Changing a nanobody's contacts with a thioredoxin-like protein

The target is a bacterial thioredoxin-like fold domain-containing protein.

Target sequence: MTIEVFGPGCQRCQATLRAVQEAVRMVAIEANVTEIHDPKEMAKAQVMFTPAVRINGEVKCTGRVPQAIEVTTWLATAAAATEF

Starting nanobody, numbered sequentially like the target: QVQLVESGGGLVQAGGSLRLACIASGRTSGLYSMAWFRQAPGKEREFVAAIRLSDGNAYYGESVKGRFTISRDNAKNTVYLQMNRLKPEDTAVYFCAALDVPITYTTSPYLYDFWGQGTQVTVSS

Backbone model:
């Protein structure tokens, strides 16, 4: 499970990272978490607004801090998809 | 509930080696991964290396790959960083960090909940 958080490292980005951490704790799925600060990488991912969350290459939200509970749904869906 | 204590820092000539140790105590059974970060004066903390505690799988920052080796001694709850071919740019305070969620590694220092106080490594030319 690969989780990427896009943004410049502001307070909203930190809150997003904490929501991701809490979701990983609740789902108990092994993951790695990377911050992406580089505007070139944001452009490649078509991320126009930060913070943004990408899970296994799929952008799940942009321009807002997600709730931990909705991140758990994204992780569970992504885990089910990789079973194919 | 987890305490981390670093040791092994010091002054070394360029091209030399040092071995850092990080001893975890307290509720260590819940830890999933441990990592080393470093911070040079005037710079942000930089990811150095991480290890997954269950199987010892290691991850390295690009600037240290091939020169540094992270390892674990399960019986001692200790993680080591073997630093070889040291360069002056490796000069920094080295911090041990740990996670108690199933994140195998992260380059983000904000996600590590447990930190040591750091050990100074100085590489002279």
């Amino acid at each position: 499970m690969t989780i990427e958080v896009f943004g410049p490292g502001c307070q909203r980005c930190q809150a997003t990272l904490r929501a991701v951490q809490e979701a990983v704790r609740m789902v108990a799925i092994e993951a790695n978490v990377t911050e992406i600060h580089d505007p070139k990488e944001m452009a490649k991912a078509q991320v126009m607004f930060t913070p943004a969350v990408r899970i296994n290459g799929e952008v799940k939200c942009t321009g807002r801090v997600p709730q931990a509970i909705e991140v758990t749904t994204w992780l569970a869906t992504a885990a089910a998809a990789t079973e194919f | 509930q987890v305490q981390l204590v670093e040791s092994g820092g010091g002054l070394v000539q360029a091209g030399g080696s040092l071995r850092l140790a990080c001893i975890a105590s307290g509720r260590t059974s819940g830890l999933y991964s441990m990592a080393w970060f470093r911070q040079a004066p005037g710079k942000e903390r930089e990811f150095v290396a991480a290890i997954r505690l269950s199987d010892g799988n290691a991850y390295y920052g690009e600037s240290v790959k091939g020169r540094f080796t992270i390892s674990r001694d399960n019986a001692k709850n200790t993680v080591y960083l073997q630093m070889n071919r040291l360069k002056p740019e490796d000069t920094a305070v080295y911090f041990c960090a740990a996670l108690d969620v199933p994140i195998t590694y992260t380059t983000s220092p904000y996600l590590y909940d447990f930190w040591g106080q750091g050990t100074q490594v100085t590489v002279s030319s």

All structures and binding changes described here were predicted by computation, and none was observed in an experiment.

The first step was Y110I, in the binder's CDR3. Y110 lay against target Q14 and hydrogen bonded to target R18 through its backbone. What Y110I did, basically, was leave predicted binding about as it was. Isoleucine kept both contacts and also reached target L17, which suggests that the aromatic ring was not essential. The starting design remained the baseline.

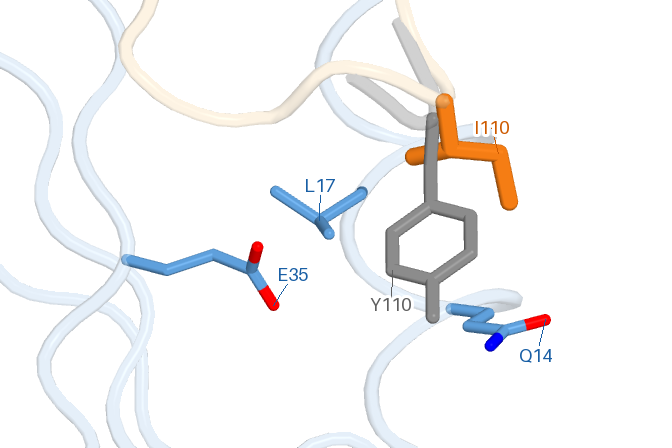
Y110I beside target Q14, L17 and E35, with the old side chain gray, the new one orange and the target's residues blue. These views use one predicted model apiece and draw its polar contacts as dashes; only those that persist from model to model count as bonds in the text.

Next came Y105K, also in CDR3. Y105 rested against target N32 and shared a backbone hydrogen bond with target V33. The change seemed to help predicted binding, and it entered the baseline. Lysine kept those contacts and added a backbone-mediated hydrogen bond to N32. Binder T104 also gained a bond to N32, while binder R52 lost its salt bridge to target E30. A flexible, polar side chain may have let the loop settle better around the asparagine.

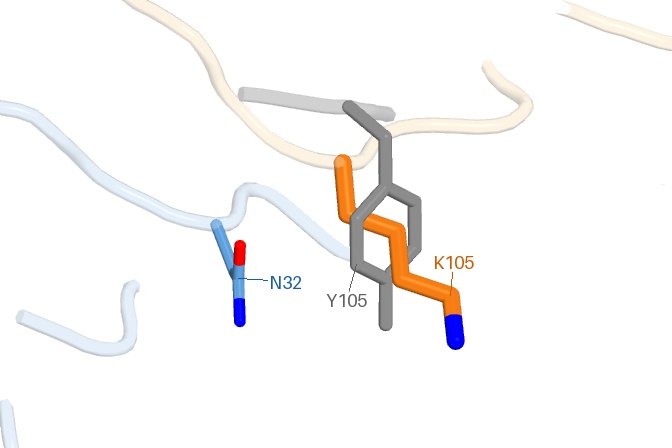
Y105K beside target N32.

The third step, I103D, replaced a CDR3 isoleucine that sat against target V33. Were the binder to take on I103D, the predicted result would be a large loss of binding, so it was dropped. The variant could not be placed reliably on the target. Moving a charge against a nonpolar surface strips away water without supplying a partner, a likely cost here.

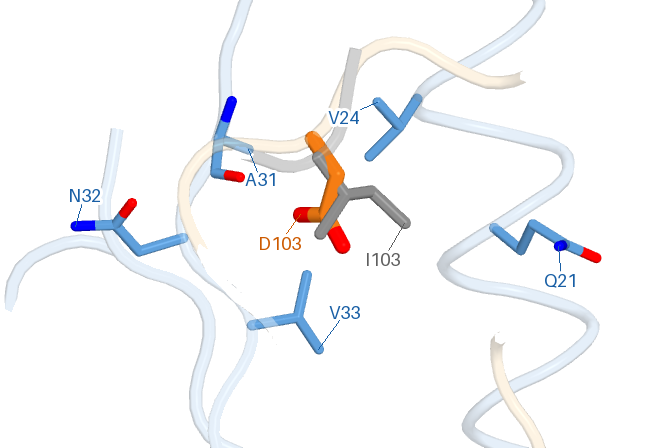
I103D laid onto the earlier design's pose, with target Q21, V24, A31, N32 and V33.

T104P changed the adjacent residue, which touched target E30 and hydrogen bonded to target N32 and the backbone of A31. Grafting T104P onto the baseline improved its modelled grip, and the replacement was kept. Proline, which has neither a hydroxyl nor a backbone NH, gave up those hydrogen bonds and lay against E30 and A31. The salt bridge from binder R52 to E30 returned. The ring may have stiffened the loop in a useful shape, outweighing the lost bonds.

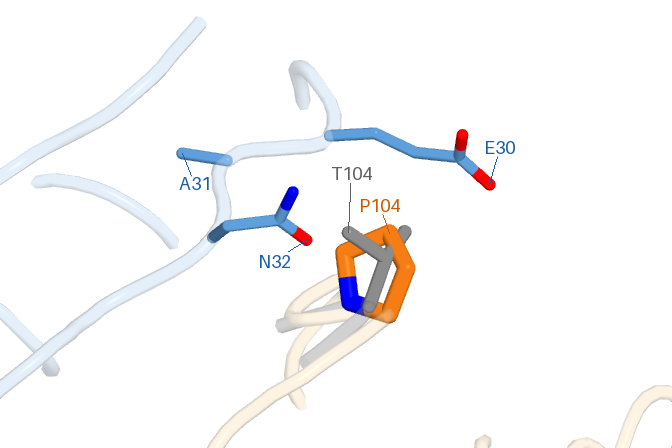
T104P beside target E30, A31 and N32.

Step five combined S108T+Y110T+D113E in CDR3. S108 hydrogen bonded to target E35, Y110 contacted target Q14 and L17, and D113 bonded to target Q21 and formed a salt bridge with R25. What the set did was leave predicted binding roughly unchanged, and the baseline stood. T108 kept the E35 bond and reached L17, T110 held only Q14, and E113 merely grazed its partners. Binder P104 also lost touch with target A31. Either these contacts mattered little or gains and losses cancelled.

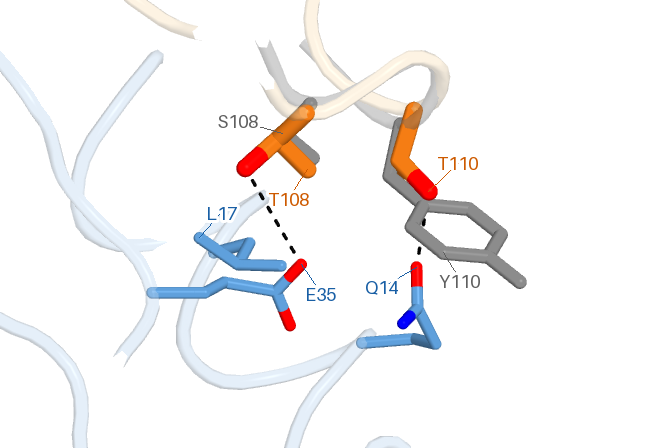
Y110T+S108T beside target Q14, L17 and E35.

G30S+P104T+K105Q followed. Binder G30, in CDR1, had no lasting contact, P104 lay against target E30 and A31, and K105 engaged target N32 and V33. The combination seemed to hurt predicted binding and was set aside. S30 stayed clear of the target, and T104 recovered its hydrogen bonds. Q105 only brushed target residues 32 to 34, although binder I103 gained contact with target Q21 and V24. Undoing two earlier gains probably cost something, but the blame could not be divided.

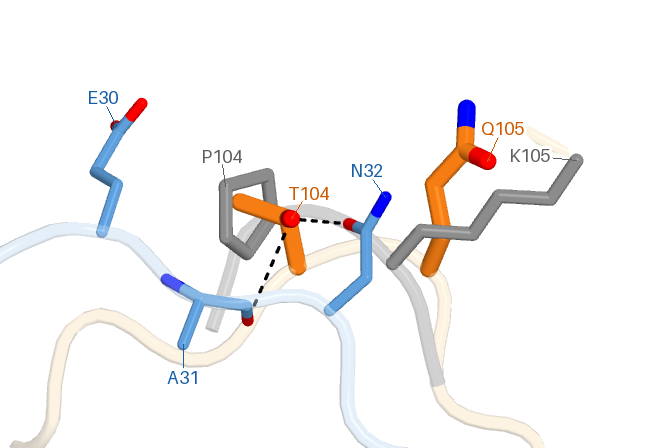
P104T+K105Q beside target E30, A31 and N32.

Step seven was P102T. This CDR3 proline nestled against target V24, A28, I29 and E30, and its backbone bonded to that of A31. Were this baseline to take on P102T, the expected result would be a large loss of binding, so it was not kept. No dependable bound arrangement emerged. In this version of the loop, the ring may have supplied both shape and nonpolar contact.

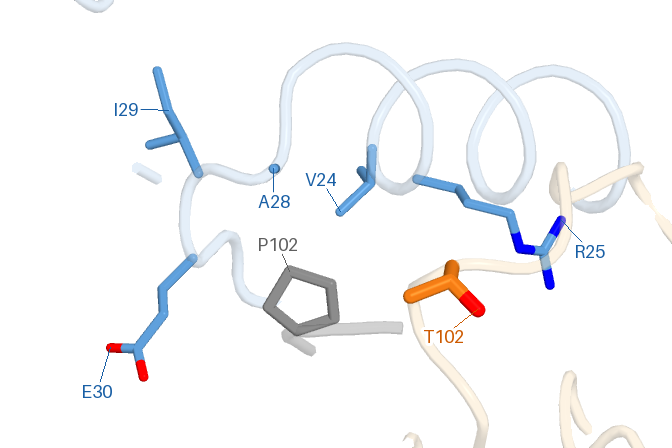
P102T laid onto the earlier design's pose, with target V24, R25, A28, I29 and E30.

Then came A58T+P104T+K105Y. Binder A58, in CDR2, made no regular contact, while P104 and K105 ran along target residues 30 to 33. Grafting the three onto the baseline greatly loosened its predicted grip, and they were discarded. The variant had no trustworthy position on the target. It amounted to the starting design plus A58T, so the threonine may have added to the cost of the two reversions, though the contacts do not show how.

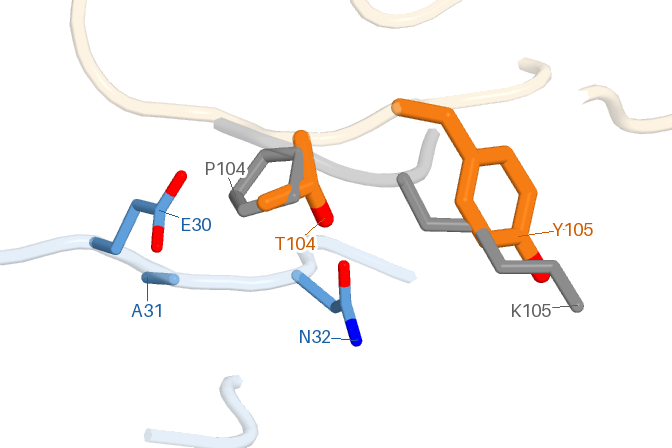
P104T+K105Y beside target E30, A31 and N32.

Step nine, T106S, removed a methyl group from a CDR3 residue that hydrogen bonded to the backbone of target V33. What T106S did was boost predicted binding, and it joined the baseline. Serine itself hardly met V33, but the surroundings shifted. Binder Y32 gained contact with target E30, binder Y59 with target N32, and binder I103 with target V24, while binder V101 and P104 lost V24 and A31 respectively. The smaller side chain perhaps allowed the whole binder to seat differently.

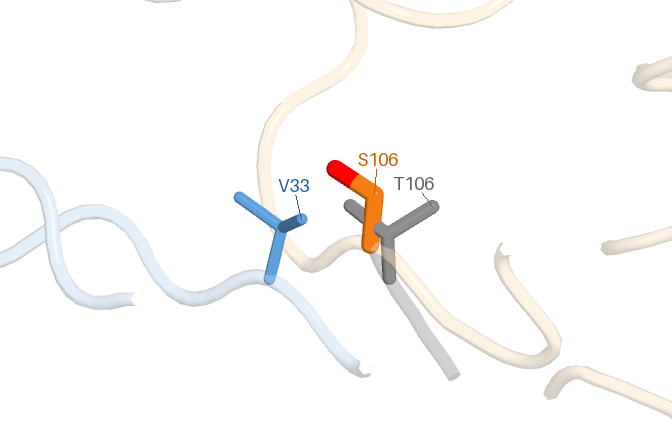
T106S beside target V33.

P102T was then tried on the new baseline, where the proline touched target V24, A28 and E30 and kept its backbone bond to A31. The change seemed to hurt predicted binding badly and was left out. Again no credible complex was found, so serine at 106 had apparently not made the proline dispensable.

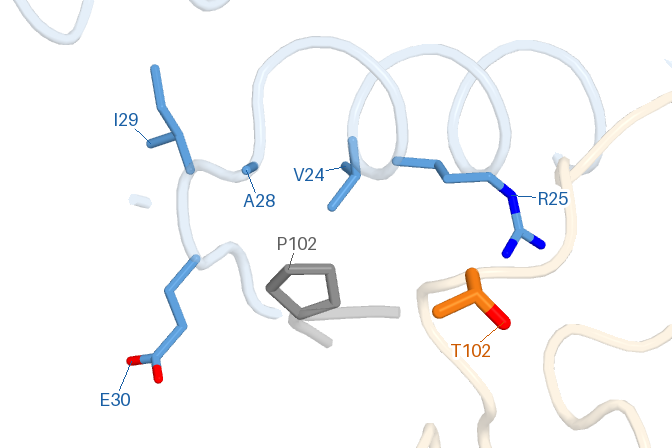
P102T laid onto the earlier design's pose, with target V24, R25, A28, I29 and E30.

Step eleven was I103L, at a binder residue now lying against target V24 and V33. Were the binder to take on I103L, the computed result would be a large loss of binding, so isoleucine stayed. The variant could not be docked with any certainty. Leucine is similarly hydrophobic and equal in size, but branches farther from the backbone. Taken with I103D, this suggested that the site needed a particular shape as well as nonpolar character.

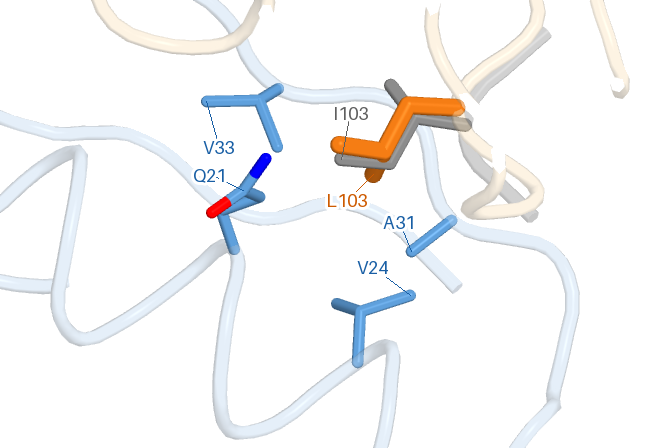
I103L beside target Q21, V24, A31 and V33.

Next was Y32A+V101L+D113N. Binder Y32, in CDR1, hydrogen bonded to target E30. In CDR3, V101 leaned on target R25, and D113 formed a salt bridge with target R18 and a hydrogen bond with Q21. Grafting this set onto the baseline sharply loosened its modelled grip, and it was not adopted. No reliable binding geometry remained. Losing the tyrosine, enlarging the valine or removing the charge could each have contributed.

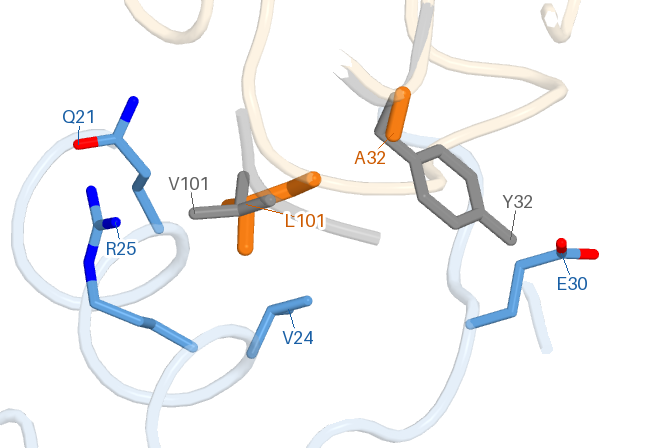
V101L+Y32A laid onto the earlier design's pose, with target Q21, V24, R25 and E30.

Step thirteen, P102V, returned to the binder proline beside target V24, A28 and E30. What P102V did was greatly reduce predicted binding, and the baseline was retained. The variant found no convincing placement. Since valine is also small and nonpolar, the proline's restraint on the backbone probably mattered in this baseline.

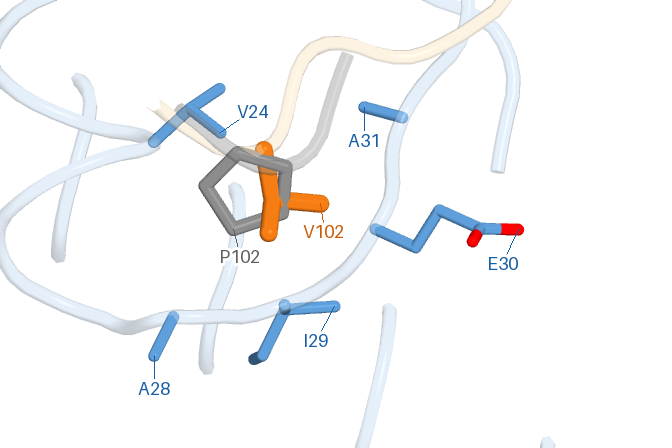
P102V laid onto the earlier design's pose, with target V24, A28, I29, E30 and A31.

D100E lengthened a CDR3 side chain that formed a salt bridge with target R25. The change seemed to hurt predicted binding severely and was passed over. Glutamate kept the charge but made no lasting contact, and binder I103 lost touch with target V24. The longer chain may have fitted poorly and disturbed the loop, beyond simply missing the arginine.

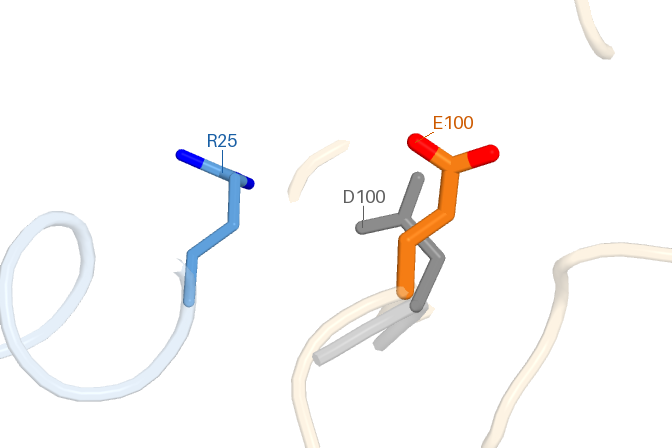
D100E beside target R25.

Step fifteen was L99E, at a CDR3 residue that only skimmed target Q21. Were the binder to take on L99E, the predicted result would be a large loss of binding, so leucine stayed. The model could not position the variant securely. So light a contact does not explain this, and the leucine may instead have supported the loop itself.

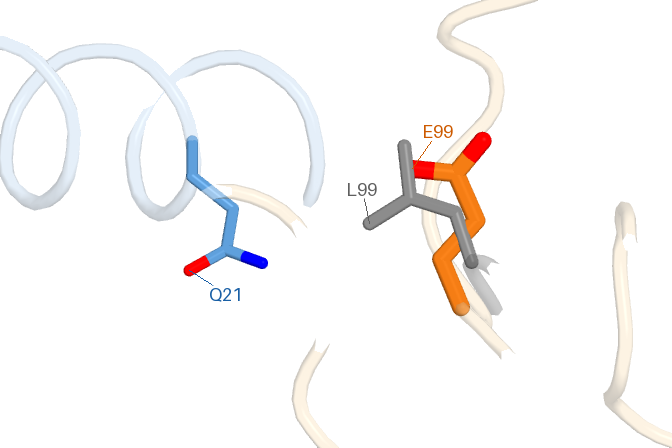
L99E beside target Q21.

Step sixteen combined N57R+D100T+P102T. Binder N57, in CDR2, had no persistent contact, D100 paired with target R25, and P102 touched target V24, A28 and E30 and bonded to A31. Grafting the three onto the baseline improved its predicted grip, and all were kept. Neither R57 nor T100 held the target, but T102 retained the A31 bond and added a hydrogen bond to the backbone of target I29. Binder V101 regained target V24 and binder Y110 bonded to target R18, while binder I103 lost V24 and D113 lost its bond to Q21. P102T alone had twice been strongly disfavored, so one or both companions presumably altered the loop's setting enough to accommodate it. No single replacement could be credited.

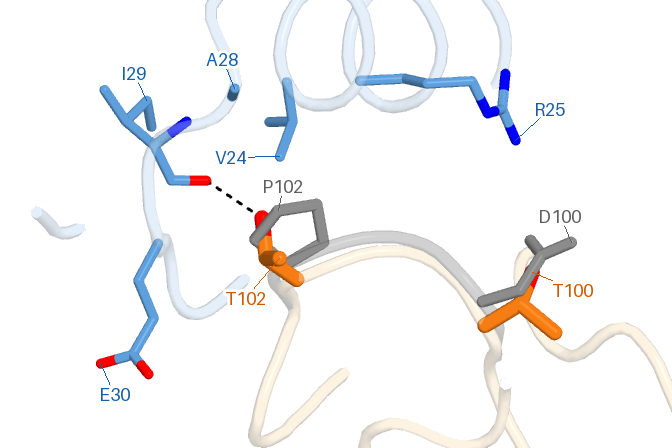
P102T+D100T beside target V24, R25, A28, I29 and E30.

That design, carrying N57R+D100T+P102T+T104P+Y105K+T106S, was the best overall. It had a confidently modelled interface and was predicted to bind far better than the start.

Final sequence: QVQLVESGGGLVQAGGSLRLACIASGRTSGLYSMAWFRQAPGKEREFVAAIRLSDGRAYYGESVKGRFTISRDNAKNTVYLQMNRLKPEDTAVYFCAALTVTIPKSTSPYLYDFWGQGTQVTVSS

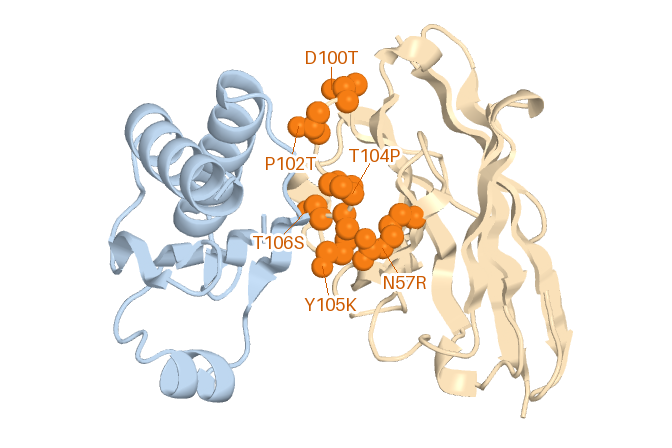
The whole final complex, with the target pale blue, the binder pale orange and the side chains that differ from the start as orange spheres.

For this target, the predictions favored a CDR3 running along target residues 29 to 35, with backbone hydrogen bonds from binder 102 to A31 and from binder 105 and 107 to V33. The preferred side chains were isoleucine at 103 against V33, proline at 104, lysine at 105 beside N32 and a small serine at 106. Position 102 favored proline, unless threonine arrived with R57 and T100. Nonpolar binder V101 and L111 covered the target helix around Q21, binder Y32 and R52 offered polar partners to target E30, and a hydroxyl at binder 108 met target E35. Position 110 was comparatively tolerant.

The predictions argued against an acid at binder 99 or 103, glutamate at 100 and replacing P102 alone. They also warned against assuming that a conservative replacement such as I103L is safe, since the fit of the whole loop appeared to matter more than any one hydrogen bond or salt bridge.